Biochemist: The target is a bacterial DUF2249 domain-containing protein: MKNDARAGKESPIACDMGAIAPGLRGRHVATGGEVFRAVSEIRELPDGYLFRLPAEPDTLLKTAEFISLERLCCPFLGFTLAAEPEGGPVWLRLTGREGVKEFIREEVGGLLGVAIDWEVAR

The starting minibinder is: SEEAERIFDIIKYYLKNGVDEALAYYLIMRLVDRYIESEDFDKALAVIRELMKIAEKKGDEDLLIMLNYFYDRAEEVREEYERRQ

In silico complex, binder last:
Amino acid sequence: MKNDARAGKESPIACDMGAIAPGLRGRHVATGGEVFRAVSEIRELPDGYLFRLPAEPDTLLKTAEFISLERLCCPFLGFTLAAEPEGGPVWLRLTGREGVKEFIREEVGGLLGVAIDWEVAR
Amino acid sequence: SEEAERIFDIIKYYLKNGVDEALAYYLIMRLVDRYIESEDFDKALAVIRELMKIAEKKGDEDLLIMLNYFYDRAEEVREEYERRQ
């Protein structure tokens, strides 16, 4: 009897900065930091976190830029960028499998250089 | 801490020798985060300044972008900390 649970392969839950071209890595870190510094609300999800971002034109462009490179170094992350109607908030959702929530906490904390209150008030 | 000092030496070696630079970027992020979390702001700023000199000597403008972000961030966190004491 063989263990066939490994038929599909999943990327390890670890940052691979080498997947980002040289000359873009520092900019990517700074962009990620700026995106998460602008966060005004964090909501915990069963499989990730939802981040409220400012409802400003530059928010969408900067966040999409972050996603475009972050998905290279962190292929285990799922990304959703949503803009609510009528000038409503912008949301960034980061999701993934077991272990990804801890990764998100560590990486966002590292980008910001501060402890973040990850427990969501209901 | 002794671990943080070893990590800093590794970062400097990688940058000065042009090896494992992708890993060096990640280690810088983690090192700065560690110093700020431990409220060692003087050490955080000193490390960032030293790395800026290395980046300037190499002409690595992308690294300077990251280091300027962390310098400004560390100063903001220090100022917030001092307001709370």

Structural biologist: All structures and binding effects here are computed, not measured.

Biochemist: What does L23Q do? Binder L23, in helix 2, has no steady contact with the target.

Structural biologist: It is predicted to boost binding, so this mutant becomes the parent. Glutamine makes no lasting contact either, leaving the gain unexplained.

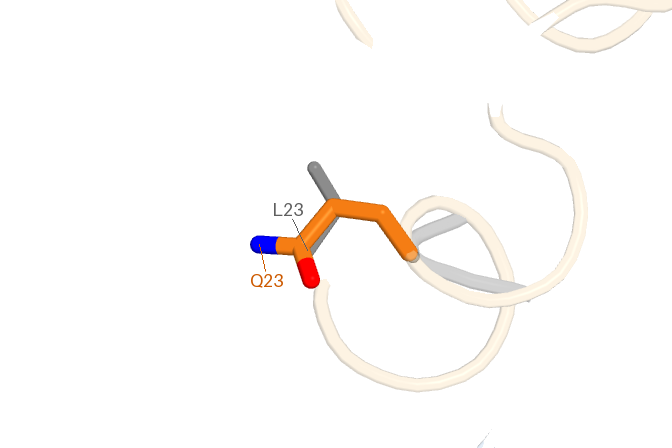
L23Q is shown with the old side chain gray and the new one orange; target residues, blue in other close-ups, are too distant to appear. These views use one predicted model apiece and draw its polar contacts as dashes; the text counts only contacts that most of the models share.

Biochemist: And M66Q, in helix 4? The methionine rests against target G26 and V29.

Structural biologist: Computed binding goes down sharply. Glutamine reaches both residues, but its polar amide probably suits this nonpolar patch poorly.

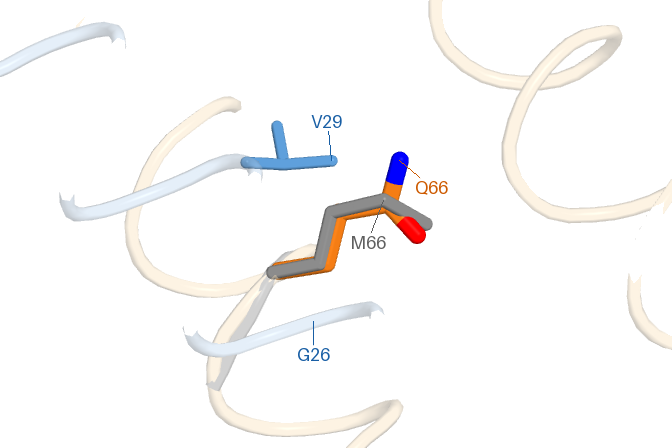
M66Q is shown with target G26 and V29.

Biochemist: What about M66T, at that same patch?

Structural biologist: It ranks far worse than the parent. Threonine keeps target V29 but loses G26. Both replacements suggest that the site prefers a long, hydrophobic side chain.

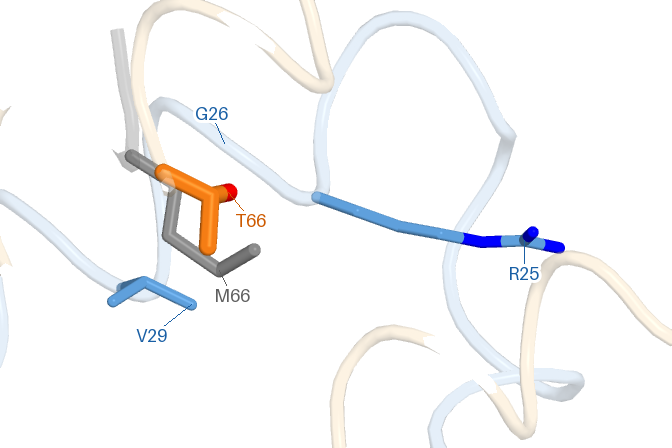
M66T appears beside target R25, G26 and V29.

Biochemist: How does Y69S/R73A fare? In helix 4, Y69 lies against target A30, G33 and R37 and hydrogen-bonds to the L111 backbone. Binder R73 bonds to the target's L112 backbone, near the like-charged R37.

Structural biologist: Predicted binding is greatly reduced. Serine touches only target A30, alanine touches R37, both hydrogen bonds vanish, and the binder shifts. Losing the broad aromatic contact may matter, but the mutations are not separated.

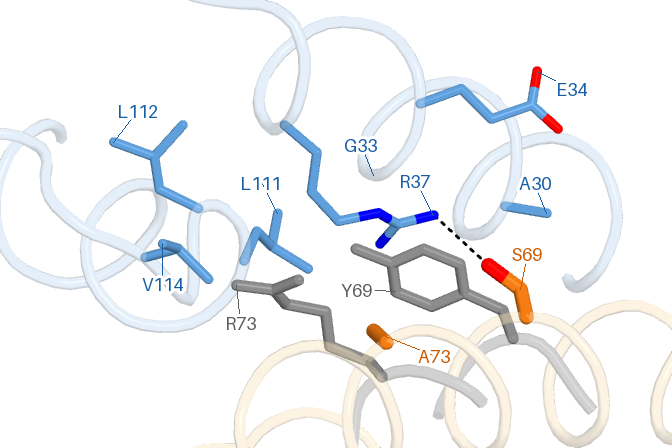
Y69S/R73A is shown with target A30, G33, R37, L111 and L112.

Biochemist: And Y25D/D62Q? Y25, in helix 2, contacts target R25 and G26. D62, in helix 4, sits against target G23, L24 and G26 and hydrogen-bonds to the backbone of R25, G26 and R27.

Structural biologist: This mutant is predicted to bind far worse. The new aspartate only grazes target R25, while glutamine bonds to the backbone of G23, G26 and R27. Lost ring packing and lost charge at binder position 62 could both contribute.

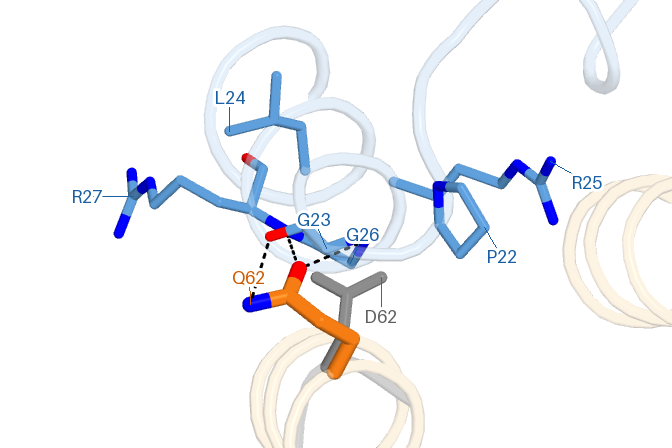
D62Q is shown with target P22 through R27.

Biochemist: What of R30H/V77A? R30, in helix 2, has no stable target partner, and V77, in helix 4, touches target V114.

Structural biologist: Predicted binding is essentially unchanged, so the parent stays. Histidine finds no partner either, and alanine just brushes target G113. The valine's contact seems dispensable, at least in this pairing.

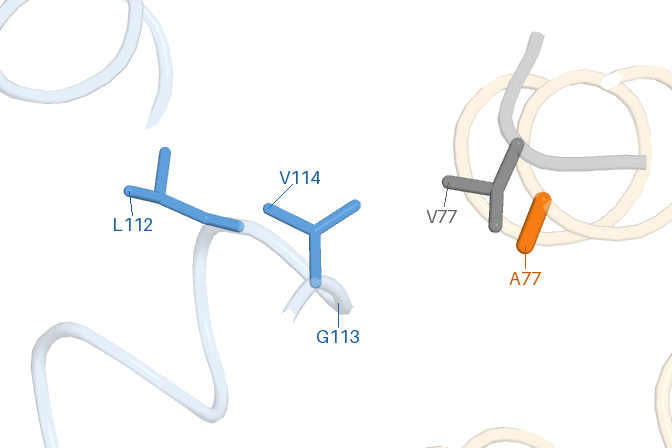
V77A appears with target L112, G113 and V114.

Biochemist: What happens with D62H, replacing the aspartate that holds the target backbone from R25 to R27?

Structural biologist: It ranks far worse, and the binder cannot be placed reliably. Aspartate probably caps the start of a target helix, accepting hydrogen bonds from exposed backbone NH groups in a way histidine cannot match.

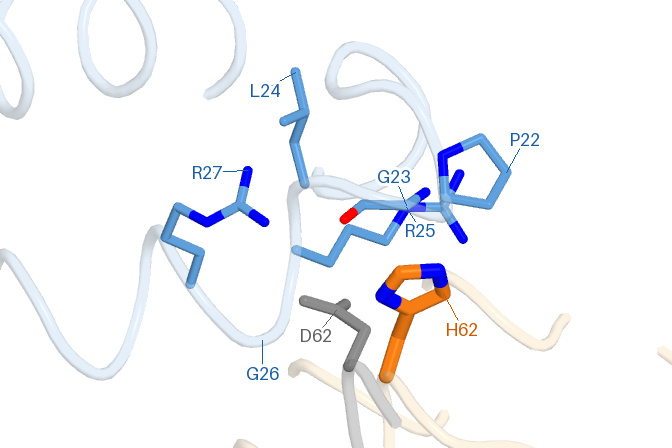
D62H is shown with target P22 through R27.

Biochemist: And D62L, against that same backbone?

Structural biologist: Computed binding falls steeply, again without a trustworthy arrangement of the complex. Leucine is branched like aspartate but accepts no hydrogen bonds, suggesting that shape alone is insufficient.

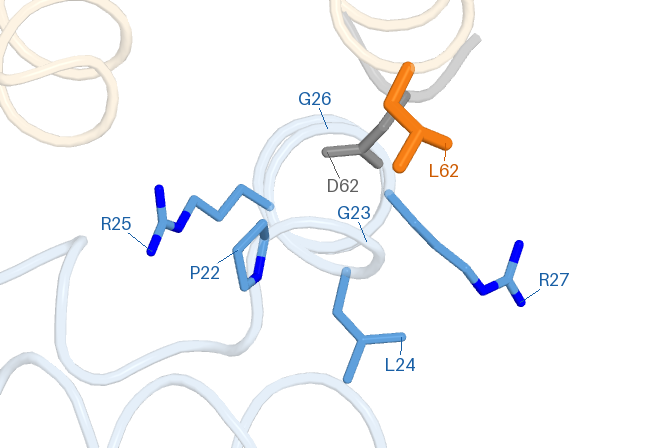
D62L appears alongside target P22 through R27.

Biochemist: How about I36N/V77L? I36, in helix 2, meets target G113, and binder V77 meets target V114.

Structural biologist: Predicted binding is improved, and both mutations join L23Q in the parent. Asparagine keeps target G113, leucine spans G113 and V114, and binder F70 gains target L111. Leucine's reach or asparagine's polarity beside the loop backbone may help; neither is isolated.

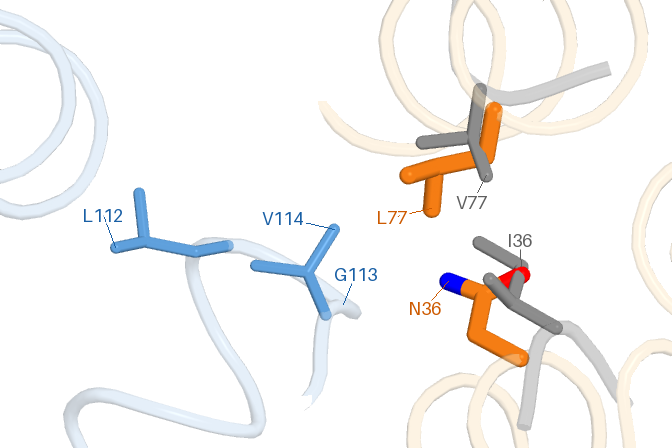
I36N/V77L is shown with target L112, G113 and V114.

Biochemist: What does R73K do? In this parent, the arginine touches target R37 and L112 and bonds to the L112 backbone.

Structural biologist: It is predicted to diminish binding. Lysine touches only target L112, without the hydrogen bond, and binder F70 loses target L111. Positive charge alone apparently does not reproduce arginine's fit.

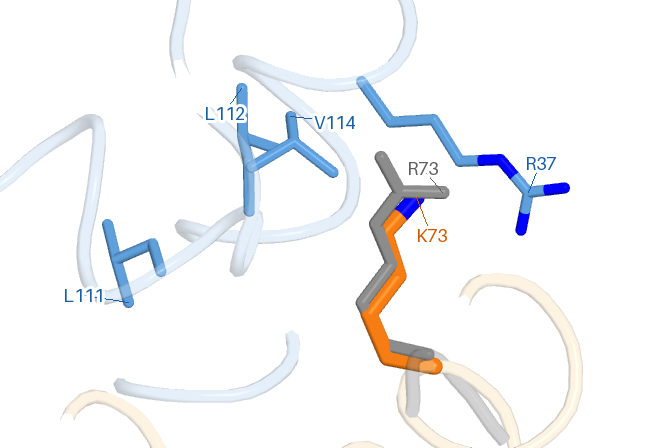
R73K appears with target R37, L111, L112 and V114.

Biochemist: And N36K/E76L? Binder N36 adjoins target G113, while E76, in helix 4, forms a salt bridge with target R37.

Structural biologist: The pair ranks far worse. Lysine adds a hydrogen bond to the target's G110 backbone, but leucine makes no steady contact, and binder Y69 loses target R37. The missing salt bridge is a plausible cause, though lysine may share the blame.

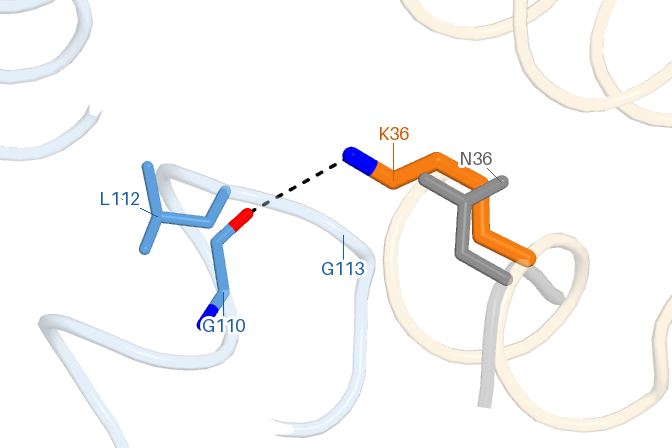
N36K is shown with target G110, L112 and G113.

Biochemist: What about R73Y, where arginine meets target R37 and L112?

Structural biologist: Computed binding goes down. Tyrosine keeps those contacts and the backbone bond, and adds target G113. However, binder Y69 loses its hydrogen bond to target L111, and binder F70 its contact there, so the ring may disturb its neighbors.

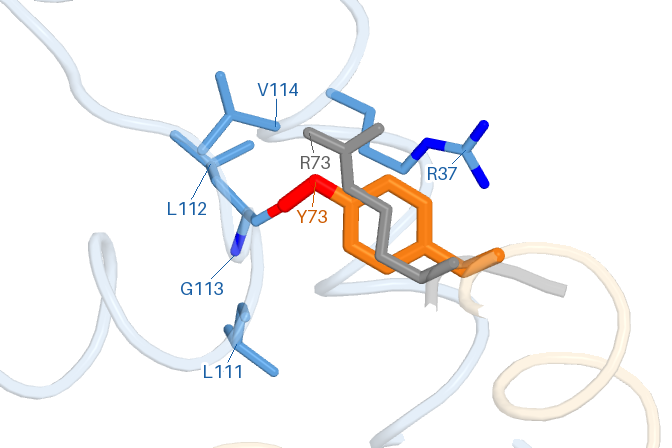
R73Y appears with target R37 and L111 through V114.

Biochemist: And D33R, in helix 2? The aspartate lies against target G110.

Structural biologist: This mutant is predicted to bind better and becomes the parent. Arginine forms a salt bridge and a backbone hydrogen bond with target E106, and lies along G109, G113 and A115. Binder Y26 also gains a bond to the target's M17 backbone. A long, positive side chain likely suits the nearby glutamate better than a short, negative one.

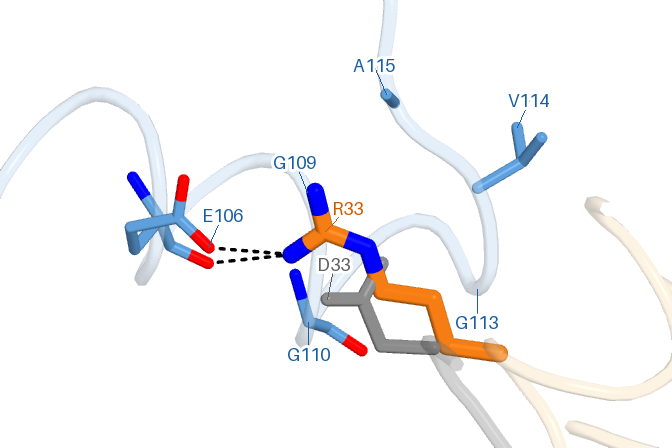
D33R is shown with target E106, G109, G110, G113 and A115.

Biochemist: How does R73V do on that parent? The arginine still bonds to target L112, close to R37.

Structural biologist: It ranks about the same and is not carried forward. Valine only skims both target residues. Relief from charge repulsion may offset the lost hydrogen bond, so arginine looks nonessential in this parent.

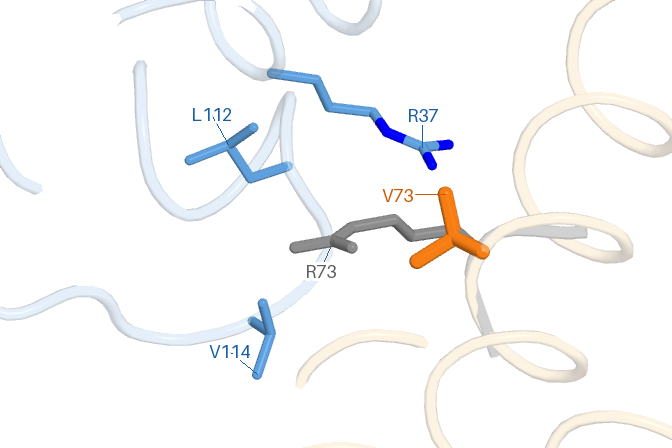
R73V appears with target R37, L112 and V114.

Biochemist: What about binder E37R, in helix 2? The glutamate contacts target V114 and A115 and hydrogen-bonds to the A115 backbone.

Structural biologist: Predicted binding is reduced. Arginine merely brushes target E106, and binder Y26 loses target C15 and M17. The A115 backbone probably needs a hydrogen-bond acceptor, which arginine's side chain lacks.

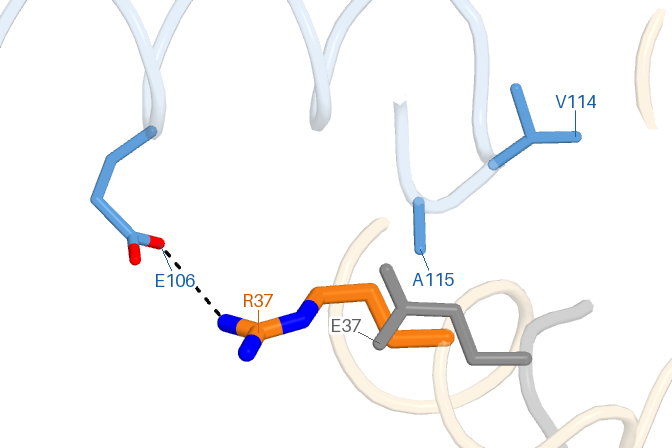
E37R is shown with target E106, V114 and A115.

Biochemist: And V32Q/I65A? V32, in helix 2, lightly touches target G113, while I65, in helix 4, grazes target G26, R27 and A30.

Structural biologist: Together they are predicted to diminish binding greatly. Glutamine bonds to the target's G110 backbone, alanine still grazes R27 and A30, and binder Y25 loses target M17. These small changes do not readily explain so large a drop.

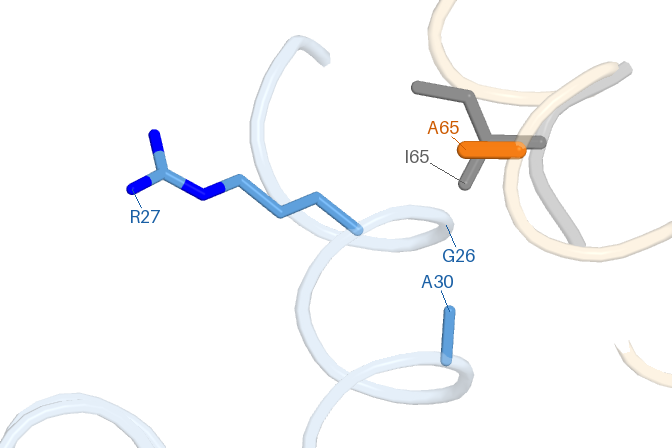
I65A appears with target G26, R27 and A30.

Biochemist: What does D62R/M66E do? The aspartate holds the target backbone from R25 to R27, and the methionine covers target G26 and V29.

Structural biologist: It ranks far worse, with no dependable placement of the binder. Arginine presumably cannot cap the helix, and glutamate would put charge on a nonpolar patch, consistent with the single mutations at both positions.

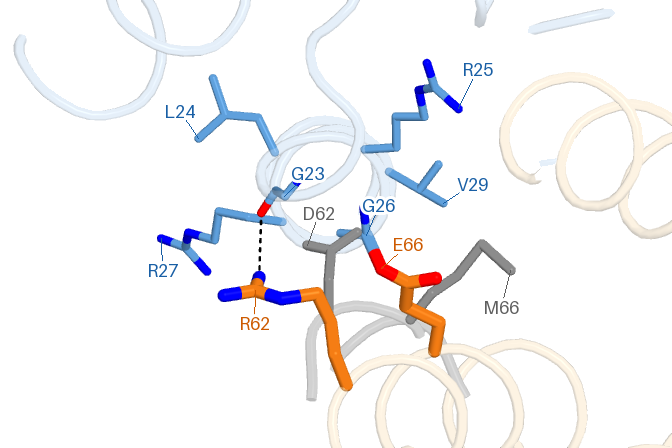
D62R/M66E is shown with target G23 through R27 and V29.

Biochemist: Which design is best overall?

Structural biologist: L23Q/D33R/I36N/V77L, which ranks far better than the start and has a confidently predicted interface. Its sequence is: SEEAERIFDIIKYYLKNGVDEAQAYYLIMRLVRRYNESEDFDKALAVIRELMKIAEKKGDEDLLIMLNYFYDRAEELREEYERRQ

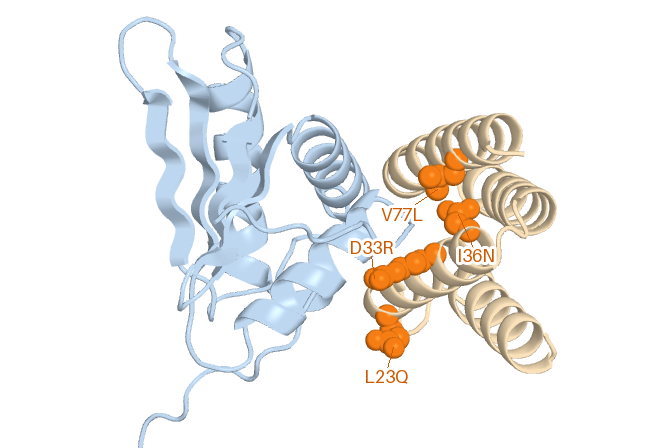
The final complex shows the target in pale blue and the binder in pale orange, with side chains changed from the start as orange spheres.

Biochemist: So what does this target want from a binder?

Structural biologist: The predictions favor hydrogen bonds to its exposed backbone, supported by packing from binder helices 2 and 4. On helix 4, that means aspartate at 62 for the target's R25 to R27 backbone and a long hydrophobe at 66 over target G26 and V29. Paired mutations suggest, less directly, tyrosine at 69, an acid at 76 facing target R37, and leucine at 77 together with asparagine at 36.

On helix 2, they favor arginine at 33 for target E106, an acceptor at 37 for target A115, and glutamine at 23, away from the contacts. Binder Y25 and Y26 add aromatic packing around target M17.

The predictions argue against replacing binder D62, making position 66 polar, or reversing the charge at 37. At 73, valine is tolerated in the best design, whereas lysine and tyrosine rank worse in its predecessor.